The target is an SH3b domain-containing protein from Streptomycetaceae: MLASSTVYYTSSTTVTPVHAGPSTSYTKVGDLPKHSGITIICQTQGQSKSGPYGTSTIWDKIGNGRYVPDSYVYTGSDGYVAPKC

The starting design was a 70-residue minibinder: MKGLSPEQRFQATEKAHAMIDKIIQNGLSKDLSDEQIVKILKAMGMEDEEDIEFVLKKAKEYLKWLKENA

Here is the predicted structure of the unmutated complex.
């Protein structure tokens, strides 16, 4: 298994930006709708990003070339909940 | 065993975010004190001090983010 089996949800109050890498300097590839269910493939350190759940340097990989700031995802944890990329 | 489950903490956090949105929408955009937020959480039915502290932290992070990005 290469990804967490747990489904996490994004903010119910704002859309979640998706970038091609773990920083907003990478091409923005889209947004996830409010309250999207995601499975986190792996997590990596990247740009510090403030979001509805705080500020974090952790980015969640959700697909090839698809990274979201962990600060937009409710995991119930300040740290990693999936393998490091 | 006391306090909220992880799912209940998630639901309480999301409810607190929604309440903050309503307060701002109604023109009460002044800083909410910790005491005011705790009163809101207790009015929502929260009793456990550790759960209240958890959701208070999440509410304060949300308010900070809204001020910076809204």
């Amino acid at each position: 298994m290469l990804a967490s089996s747990t489904v996490y949800y994004t903010s119910s109050t704002t859309v979640t930006p998706v970038h091609a890498g773990p920083s907003t300097s990478y091409t923005k590839v889209g947004d996830l709708p409010k309250h999207s269910g995601i499975t986190i493939i792996c997590q990596t350190q990247g740009q510090s990003k403030s979001g509805p759940y705080g500020t974090s340097t952790i980015w969640d990989k959700i697909g090839n070339g698809r990274y979201v700031p962990d600060s937009y995802v409710y995991t119930g944890s300040d740290g990693y909940v999936a393998p490091k990329c | 065993m006391k306090g909220l489950s992880p799912e209940q903490r998630f639901q309480a956090t999301e409810k607190a975010h929604a309440m903050i949105d309503k307060i701002i929408q109604n023109g009460l955009s002044k800083d909410l004190s910790d005491e005011q937020i705790v009163k809101i959480l207790k009015a929502m039915g929260m009793e456990d001090e550790e759960d209240i502290e958890f959701v208070l932290k999440k509410a304060k992070e949300y308010l900070k983010w809204l001020k910076e990005n809204a």

The site lay mostly on the target's loops, which supplied a run of small polar residues (S11, S12, T13 and T14), the ring-bearing Y9, P52, Y53 and Y74, and the acidic D78. Beside them sat the strand residues S50, G51 and G54 and the helical Y72.

The binder met this surface with two helices. On helix 1, F10 and T13 rested against the target's Y74, E14 hydrogen-bonded to its S12 and Y53, and H17 leaned on its P52 and Y53. Helix 3 contributed K57, E61, Y62 and W65. Every structure and outcome here was computed rather than measured, with changes in binding judged by how a structure predictor rated each variant's interface.

Round 1 tried E68K, which ranked far lower than the starting design. The binder's E68, on helix 3, had only grazed the target's S50, yet with lysine there the complex could not be modelled with confidence. The swap reversed a charge, but so faint a contact did not explain so large a drop.

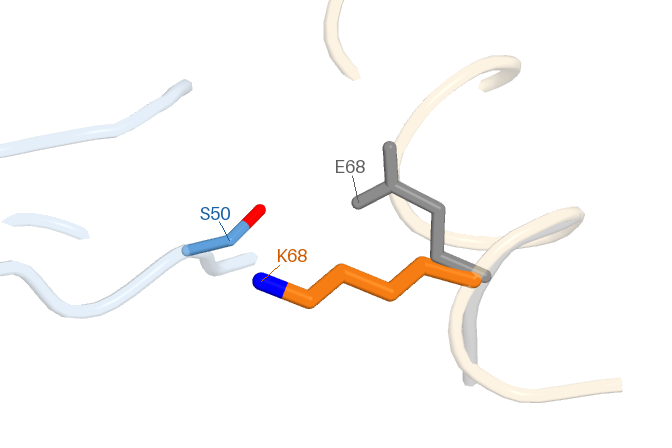
E68K beside the target's S50, overlaid on the earlier pose, with the old side chain in gray, the new one in orange and target residues in blue. Each close-up shows one of several predicted models, with close polar atoms joined by dashes; only those that persist from model to model count as bonds in the text.

In round 2, H17A/K57R/E61I/W65F was predicted to destabilize the complex severely, and no reliable binding geometry emerged. The binder's W65 had spread across the target's T14, S50, G51, P52 and Y72 and hydrogen-bonded to the S50 backbone, a bond phenylalanine cannot make. H17A removed a ring from the interface, while the other swaps altered K57's salt bridge to the target's D78 and E61's contact with its Y53 and G54. Any of them could have contributed.

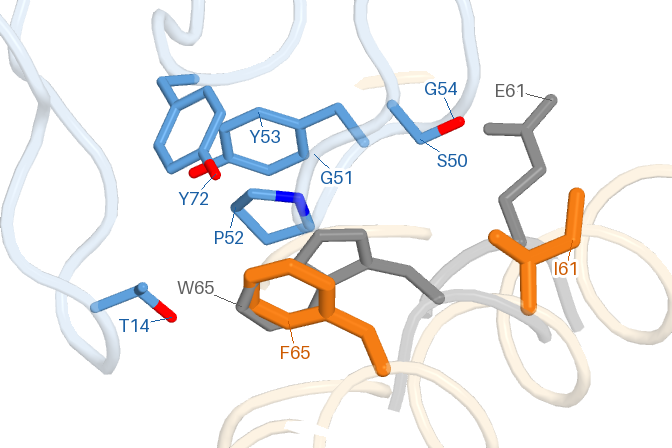
W65F and E61I with the target's T14, S50, G51, P52, Y53, G54 and Y72.

Y62H, alone in round 3, also ranked far lower. The helix 3 tyrosine had hydrogen-bonded to the target's T13 while lying against both that residue and P52. With histidine, the binder's placement became uncertain. The shorter side chain probably could not reproduce tyrosine's pairing of a broad ring with a hydroxyl at its tip.

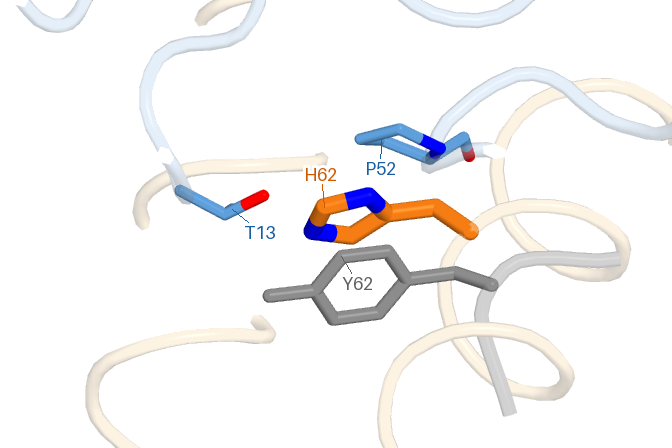
Y62H next to the target's T13 and P52.

Round 4 brought F10H/A18M, which was predicted to stabilize the complex greatly and became the running best. Both swaps were on helix 1. F10 had touched the target's Y9, H35 and Y74, whereas the smaller, more polar histidine kept only Y74. A18 had made no lasting contact, and methionine reached just far enough to brush the target's S12 and T13. Histidine may have suited that partly polar patch, or methionine may have begun to fill a gap; neither was tested alone.

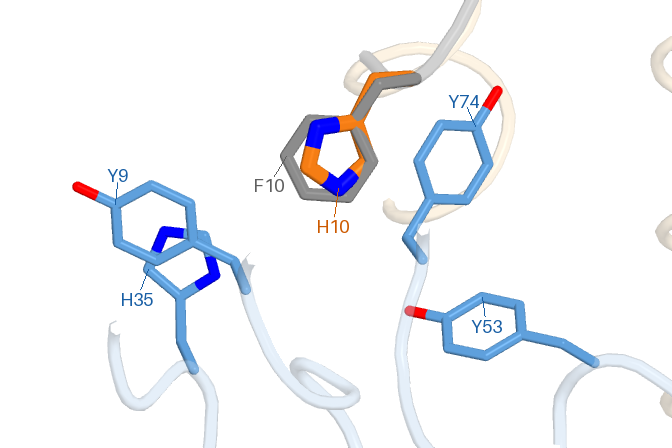
F10H among the target's Y9, H35, Y53 and Y74.

R9I ranked lower than the new running best in round 5. At this helix 1 position, arginine and isoleucine both made only glancing contact with the target's Y74. The swap traded a long, charged side chain for a branched, greasy one less suited to helices, but the contacts themselves offered no explanation.

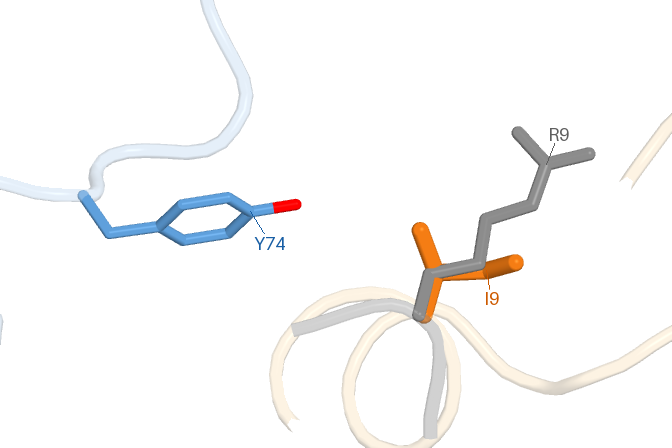
R9I near the target's Y74.

Round 6 combined R9K/E14R/D21M/E61N and fell far down the ranking, with no dependable model of the complex. The binder's E14 had hydrogen-bonded to the target's S12, backbone included, and to Y53. Arginine donates hydrogen bonds where glutamate accepts them, making it a plausible culprit. However, D21 against the target's T13, E61 against its Y53 and G54, and the peripheral R9 all changed too.

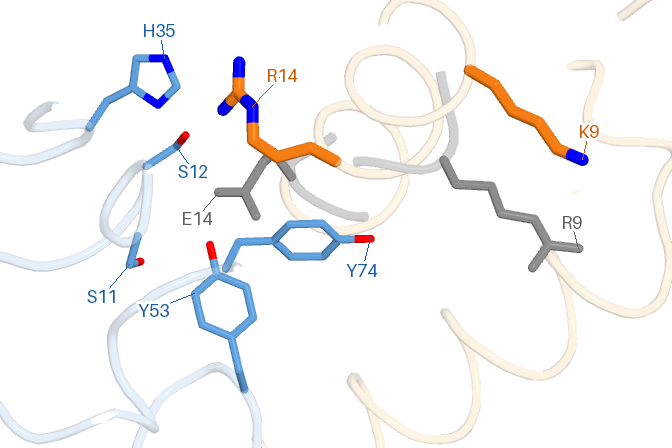
E14R and R9K, overlaid on the earlier pose, with the target's S11, S12, H35, Y53 and Y74.

Round 7 made the single swap E14Q, and the predicted destabilization was again large. Glutamine has nearly the shape of glutamate, but it is neutral and replaces an accepting oxygen with a donating NH2 group. That the binder no longer docked convincingly suggested the network around the target's S12 and Y53 was best served by a carboxylate.

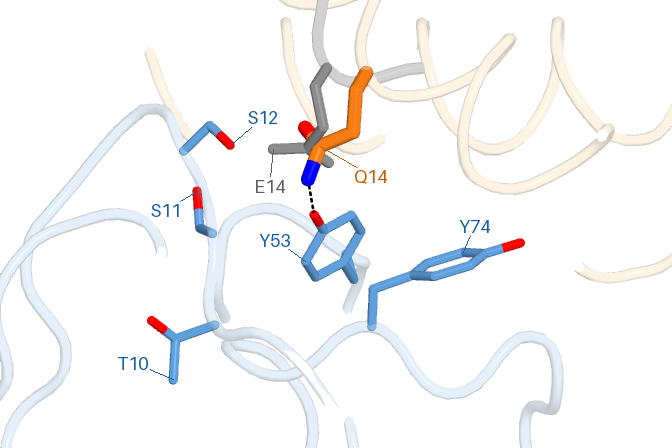
E14Q with the target's T10, S11, S12, Y53 and Y74.

R9L/H17N/E61N/Y62W ranked far lower in round 8 and left the binding mode unresolved. The binder's H17 and Y62 had both rested on the target's P52, and proline rings tend to stack well with aromatic side chains. Asparagine removed one ring, while tryptophan enlarged the other and dropped the hydroxyl that had suited the target's T13. With positions 9 and 61 also changed, the cause stayed open.

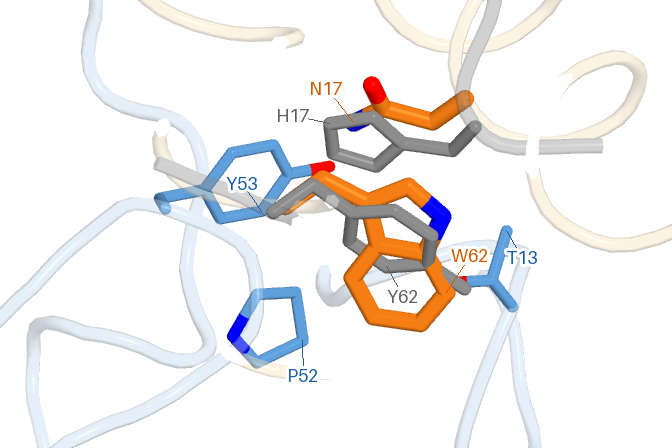
Y62W and H17N beside the target's T13, P52 and Y53.

In round 9, K15A/D21A/L28G/E61N ranked higher, and the whole set was carried forward. The binder's N61 kept the contacts with the target's Y53 and G54 and added a hydrogen bond to the Y53 backbone, something an amide can do as either donor or acceptor. On helix 1, D21A gave up its contact with the target's T13, while M18 settled against S12. Positions 15 and 28, the latter in a loop, stayed clear of the target.

The new bond was an appealing explanation, though it was never isolated. E61N had also appeared in rounds 6 and 8, a reminder that a poorly ranked set can contain a workable swap.

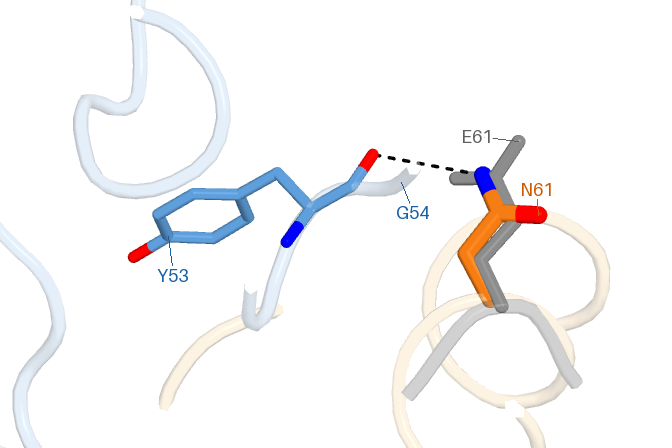
E61N against the target's Y53 and G54.

Round 10, H10R/H17A/M44I/K60E, was predicted to destabilize the complex sharply and produced no trustworthy arrangement. The binder's H10 by then lay against the target's Y9 and Y74, and H17 against its P52 and Y53, so the set removed rings from both tyrosine-rich patches. M44 on helix 2 and K60 on helix 3 had no consistent target contact, although changing them could have affected the binder's fold.

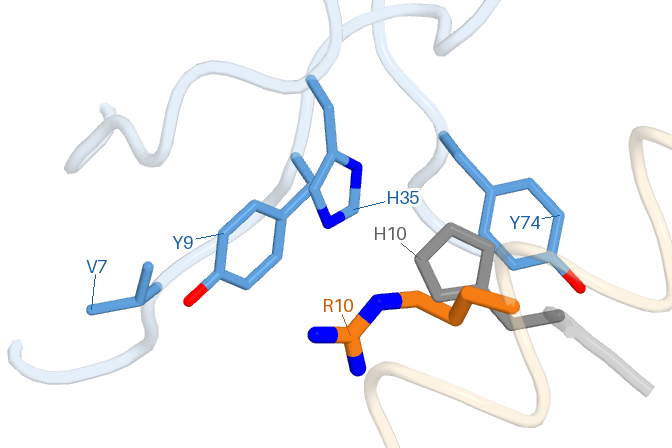
H10R with the target's V7, Y9, H35 and Y74.

M18L left the ranking about level in round 11, so methionine stayed. The binder's M18 had rested on the target's S12, and leucine touched both S12 and T13. The position appeared to accept either medium-sized nonpolar side chain, and the wider contact brought no predicted benefit.

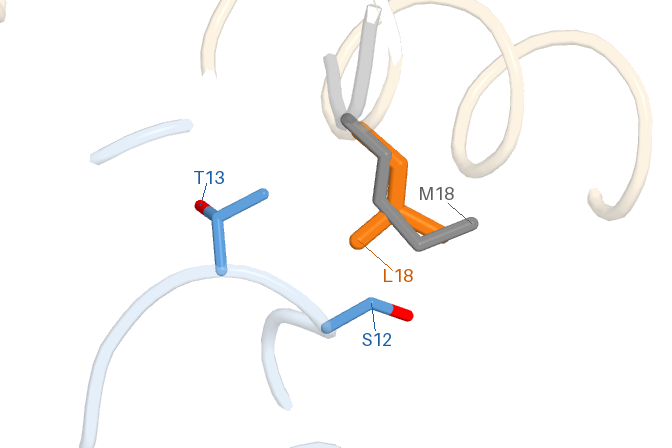
M18L beside the target's S12 and T13.

With R9K/Y62R/W65F/E68R in round 12, the design ranked far lower and could not be placed reliably. Helix 3 lost the tyrosine ring that had sat on the target's T13 and P52, along with the tryptophan's bond to the S50 backbone. The set also reversed the charge at binder position 68, as round 1 had. There were several likely causes and no way to separate them.

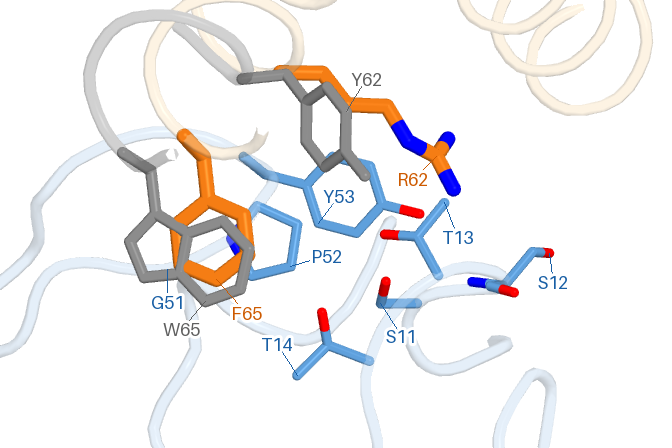
W65F and Y62R with the target's S11, S12, T13, T14, G51, P52 and Y53.

Round 13 tested E14I, for a steep predicted loss of stability and no credible docking. Isoleucine's side chain cannot form hydrogen bonds, so it had nothing to offer the polar groups of the target's S12 and Y53. Together with E14Q, this implied that filling the space was not enough.

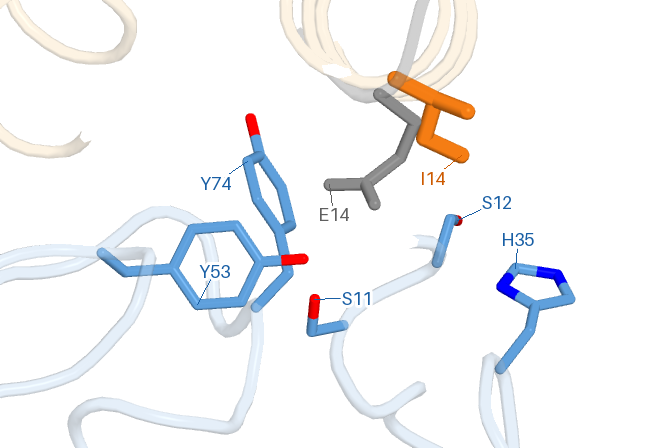
E14I, overlaid on the earlier pose, with the target's S11, S12, H35, Y53 and Y74.

F54P ranked lower in round 14. The binder's F54 had skimmed the target's Y74, and proline lost that touch. Elsewhere, the binder's K58 gained a salt bridge to the target's D78, but H17 slipped off P52. Proline lacks the backbone NH that helices rely on, so it may have distorted helix 3 and shifted the fit.

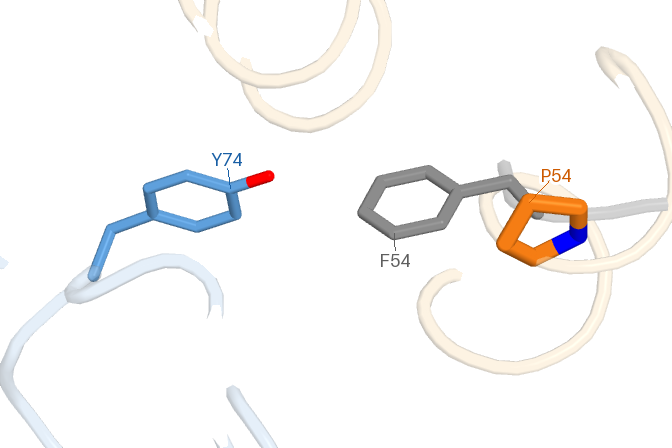
F54P near the target's Y74.

In round 15, T13K/H17W was predicted to destabilize the complex heavily, leaving its geometry in doubt. The binder's compact T13 had nestled against the target's Y74, and H17 against its P52 and Y53. Both replacements were larger, so crowding along helix 1 was a reasonable guess, though either swap might have been responsible.

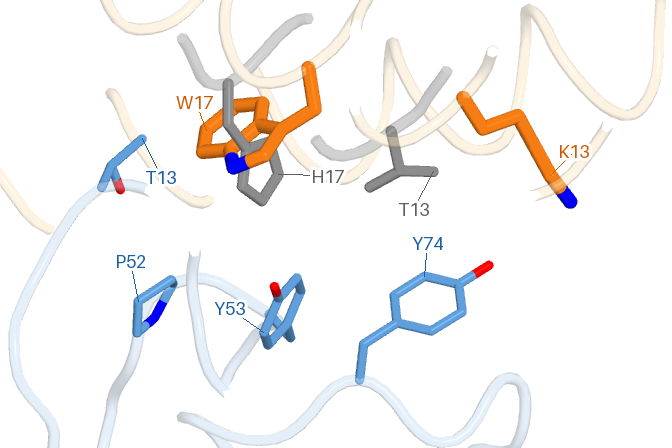
H17W and T13K, overlaid on the earlier pose, with the target's T13, P52, Y53 and Y74.

Round 16 introduced K58L, which was predicted to stabilize the complex and took over as the running best. The helix 3 lysine had hovered at the edge of the target's P52, Y74 and D78. Leucine lightly touched P52, Y53 and Y74 instead. These contacts were faint, but a nonpolar, helix-friendly side chain plausibly suited that cluster of rings better than a charged one.

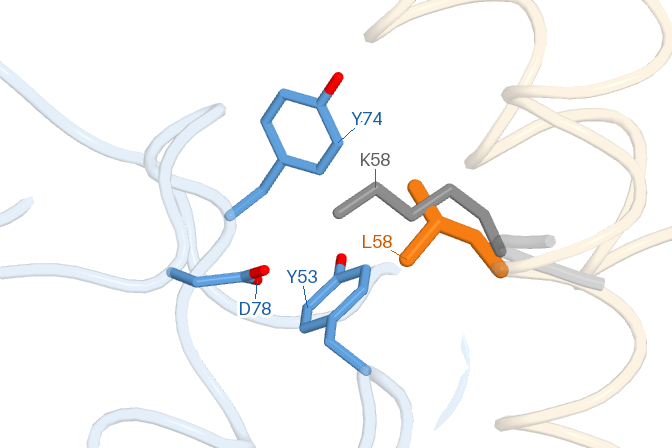
K58L with the target's Y53, Y74 and D78.

T13M/E14L/N61L/W65T ranked far lower in round 17, without a convincing bound structure. It removed the binder side chains that had hydrogen-bonded to the target's S12, Y53 and S50, shrank the broad tryptophan to a threonine, and put a longer residue against the target's Y74. Losing E14 had been very costly even in single swaps, so the other effects could not be read.

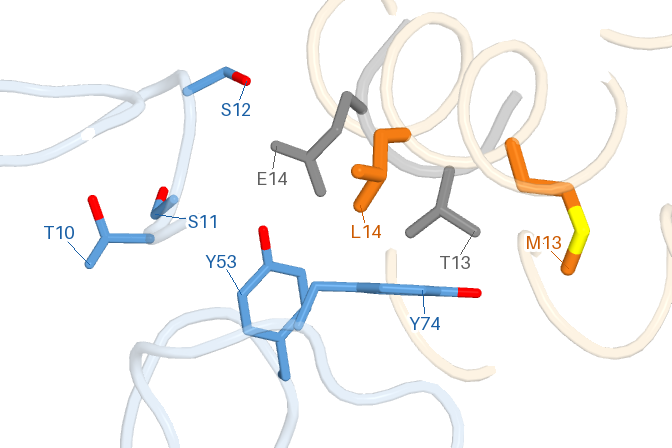
E14L and T13M, overlaid on the earlier pose, with the target's T10, S11, S12, Y53 and Y74.

In round 18, E14N/M18L ranked lower and was not kept. The binder's N14 still hydrogen-bonded to the target's S12 and Y53, but lost the S12 backbone bond and the close fit against Y53. L18 touched the target's T13 without S12, and H17 lost P52. Since M18L had been neutral earlier, the shorter, uncharged asparagine was the likelier cause. Why it preserved a recognizable interface when glutamine had not was unclear.

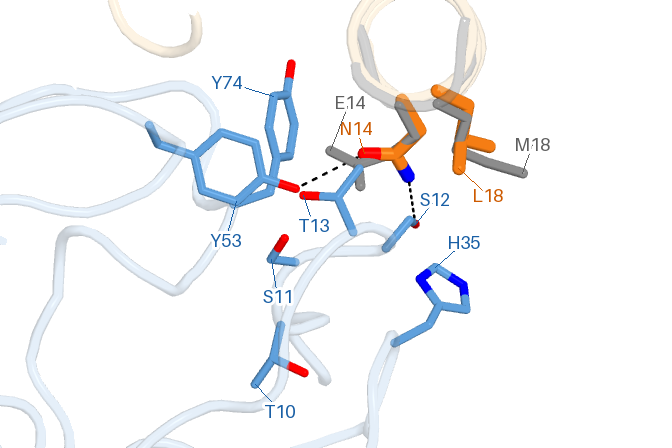
E14N and M18L with the target's T10, S11, S12, T13, H35, Y53 and Y74.

The best design overall came from round 16 and carried F10H/K15A/A18M/D21A/L28G/K58L/E61N. It ranked far higher than the start, with a confidently predicted interface.

Its sequence was: MKGLSPEQRHQATEAAHMMIAKIIQNGGSKDLSDEQIVKILKAMGMEDEEDIEFVLKLAKNYLKWLKENA

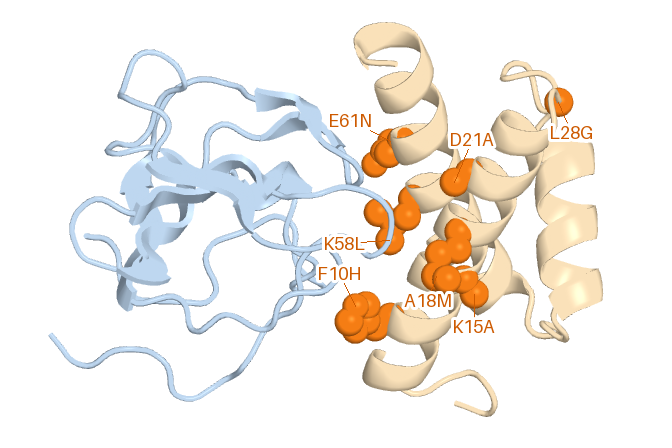
The final complex, with the target in pale blue, the binder in pale orange and side chains that differ from the start as orange spheres.

For this target, the predictions favor rings against its proline and tyrosines, with well-placed hydrogen bonds alongside. The firmest evidence is for a glutamate at binder position 14, bonding to the target's S12 and Y53, and a tyrosine at 62, meeting its T13 and P52. The binder's W65 over the target's S50 to P52 stretch, H17 against P52 and Y53, and small T13 against Y74 also carry the modelled interface, though they were only ever changed in combination.

Around that core, the predictions favor leucine at binder position 58 and a medium-sized nonpolar residue at 18. Histidine at 10, facing the target's Y9 and Y74, and asparagine at 61, reaching its Y53 backbone, both belonged to higher-ranking sets. The computed results argue against replacing the carboxylate at 14, shortening Y62 to histidine or putting proline into helix 3 at 54. They also advise care at the margins, where E68K and R9I ranked lower despite involving hardly any contact with the target.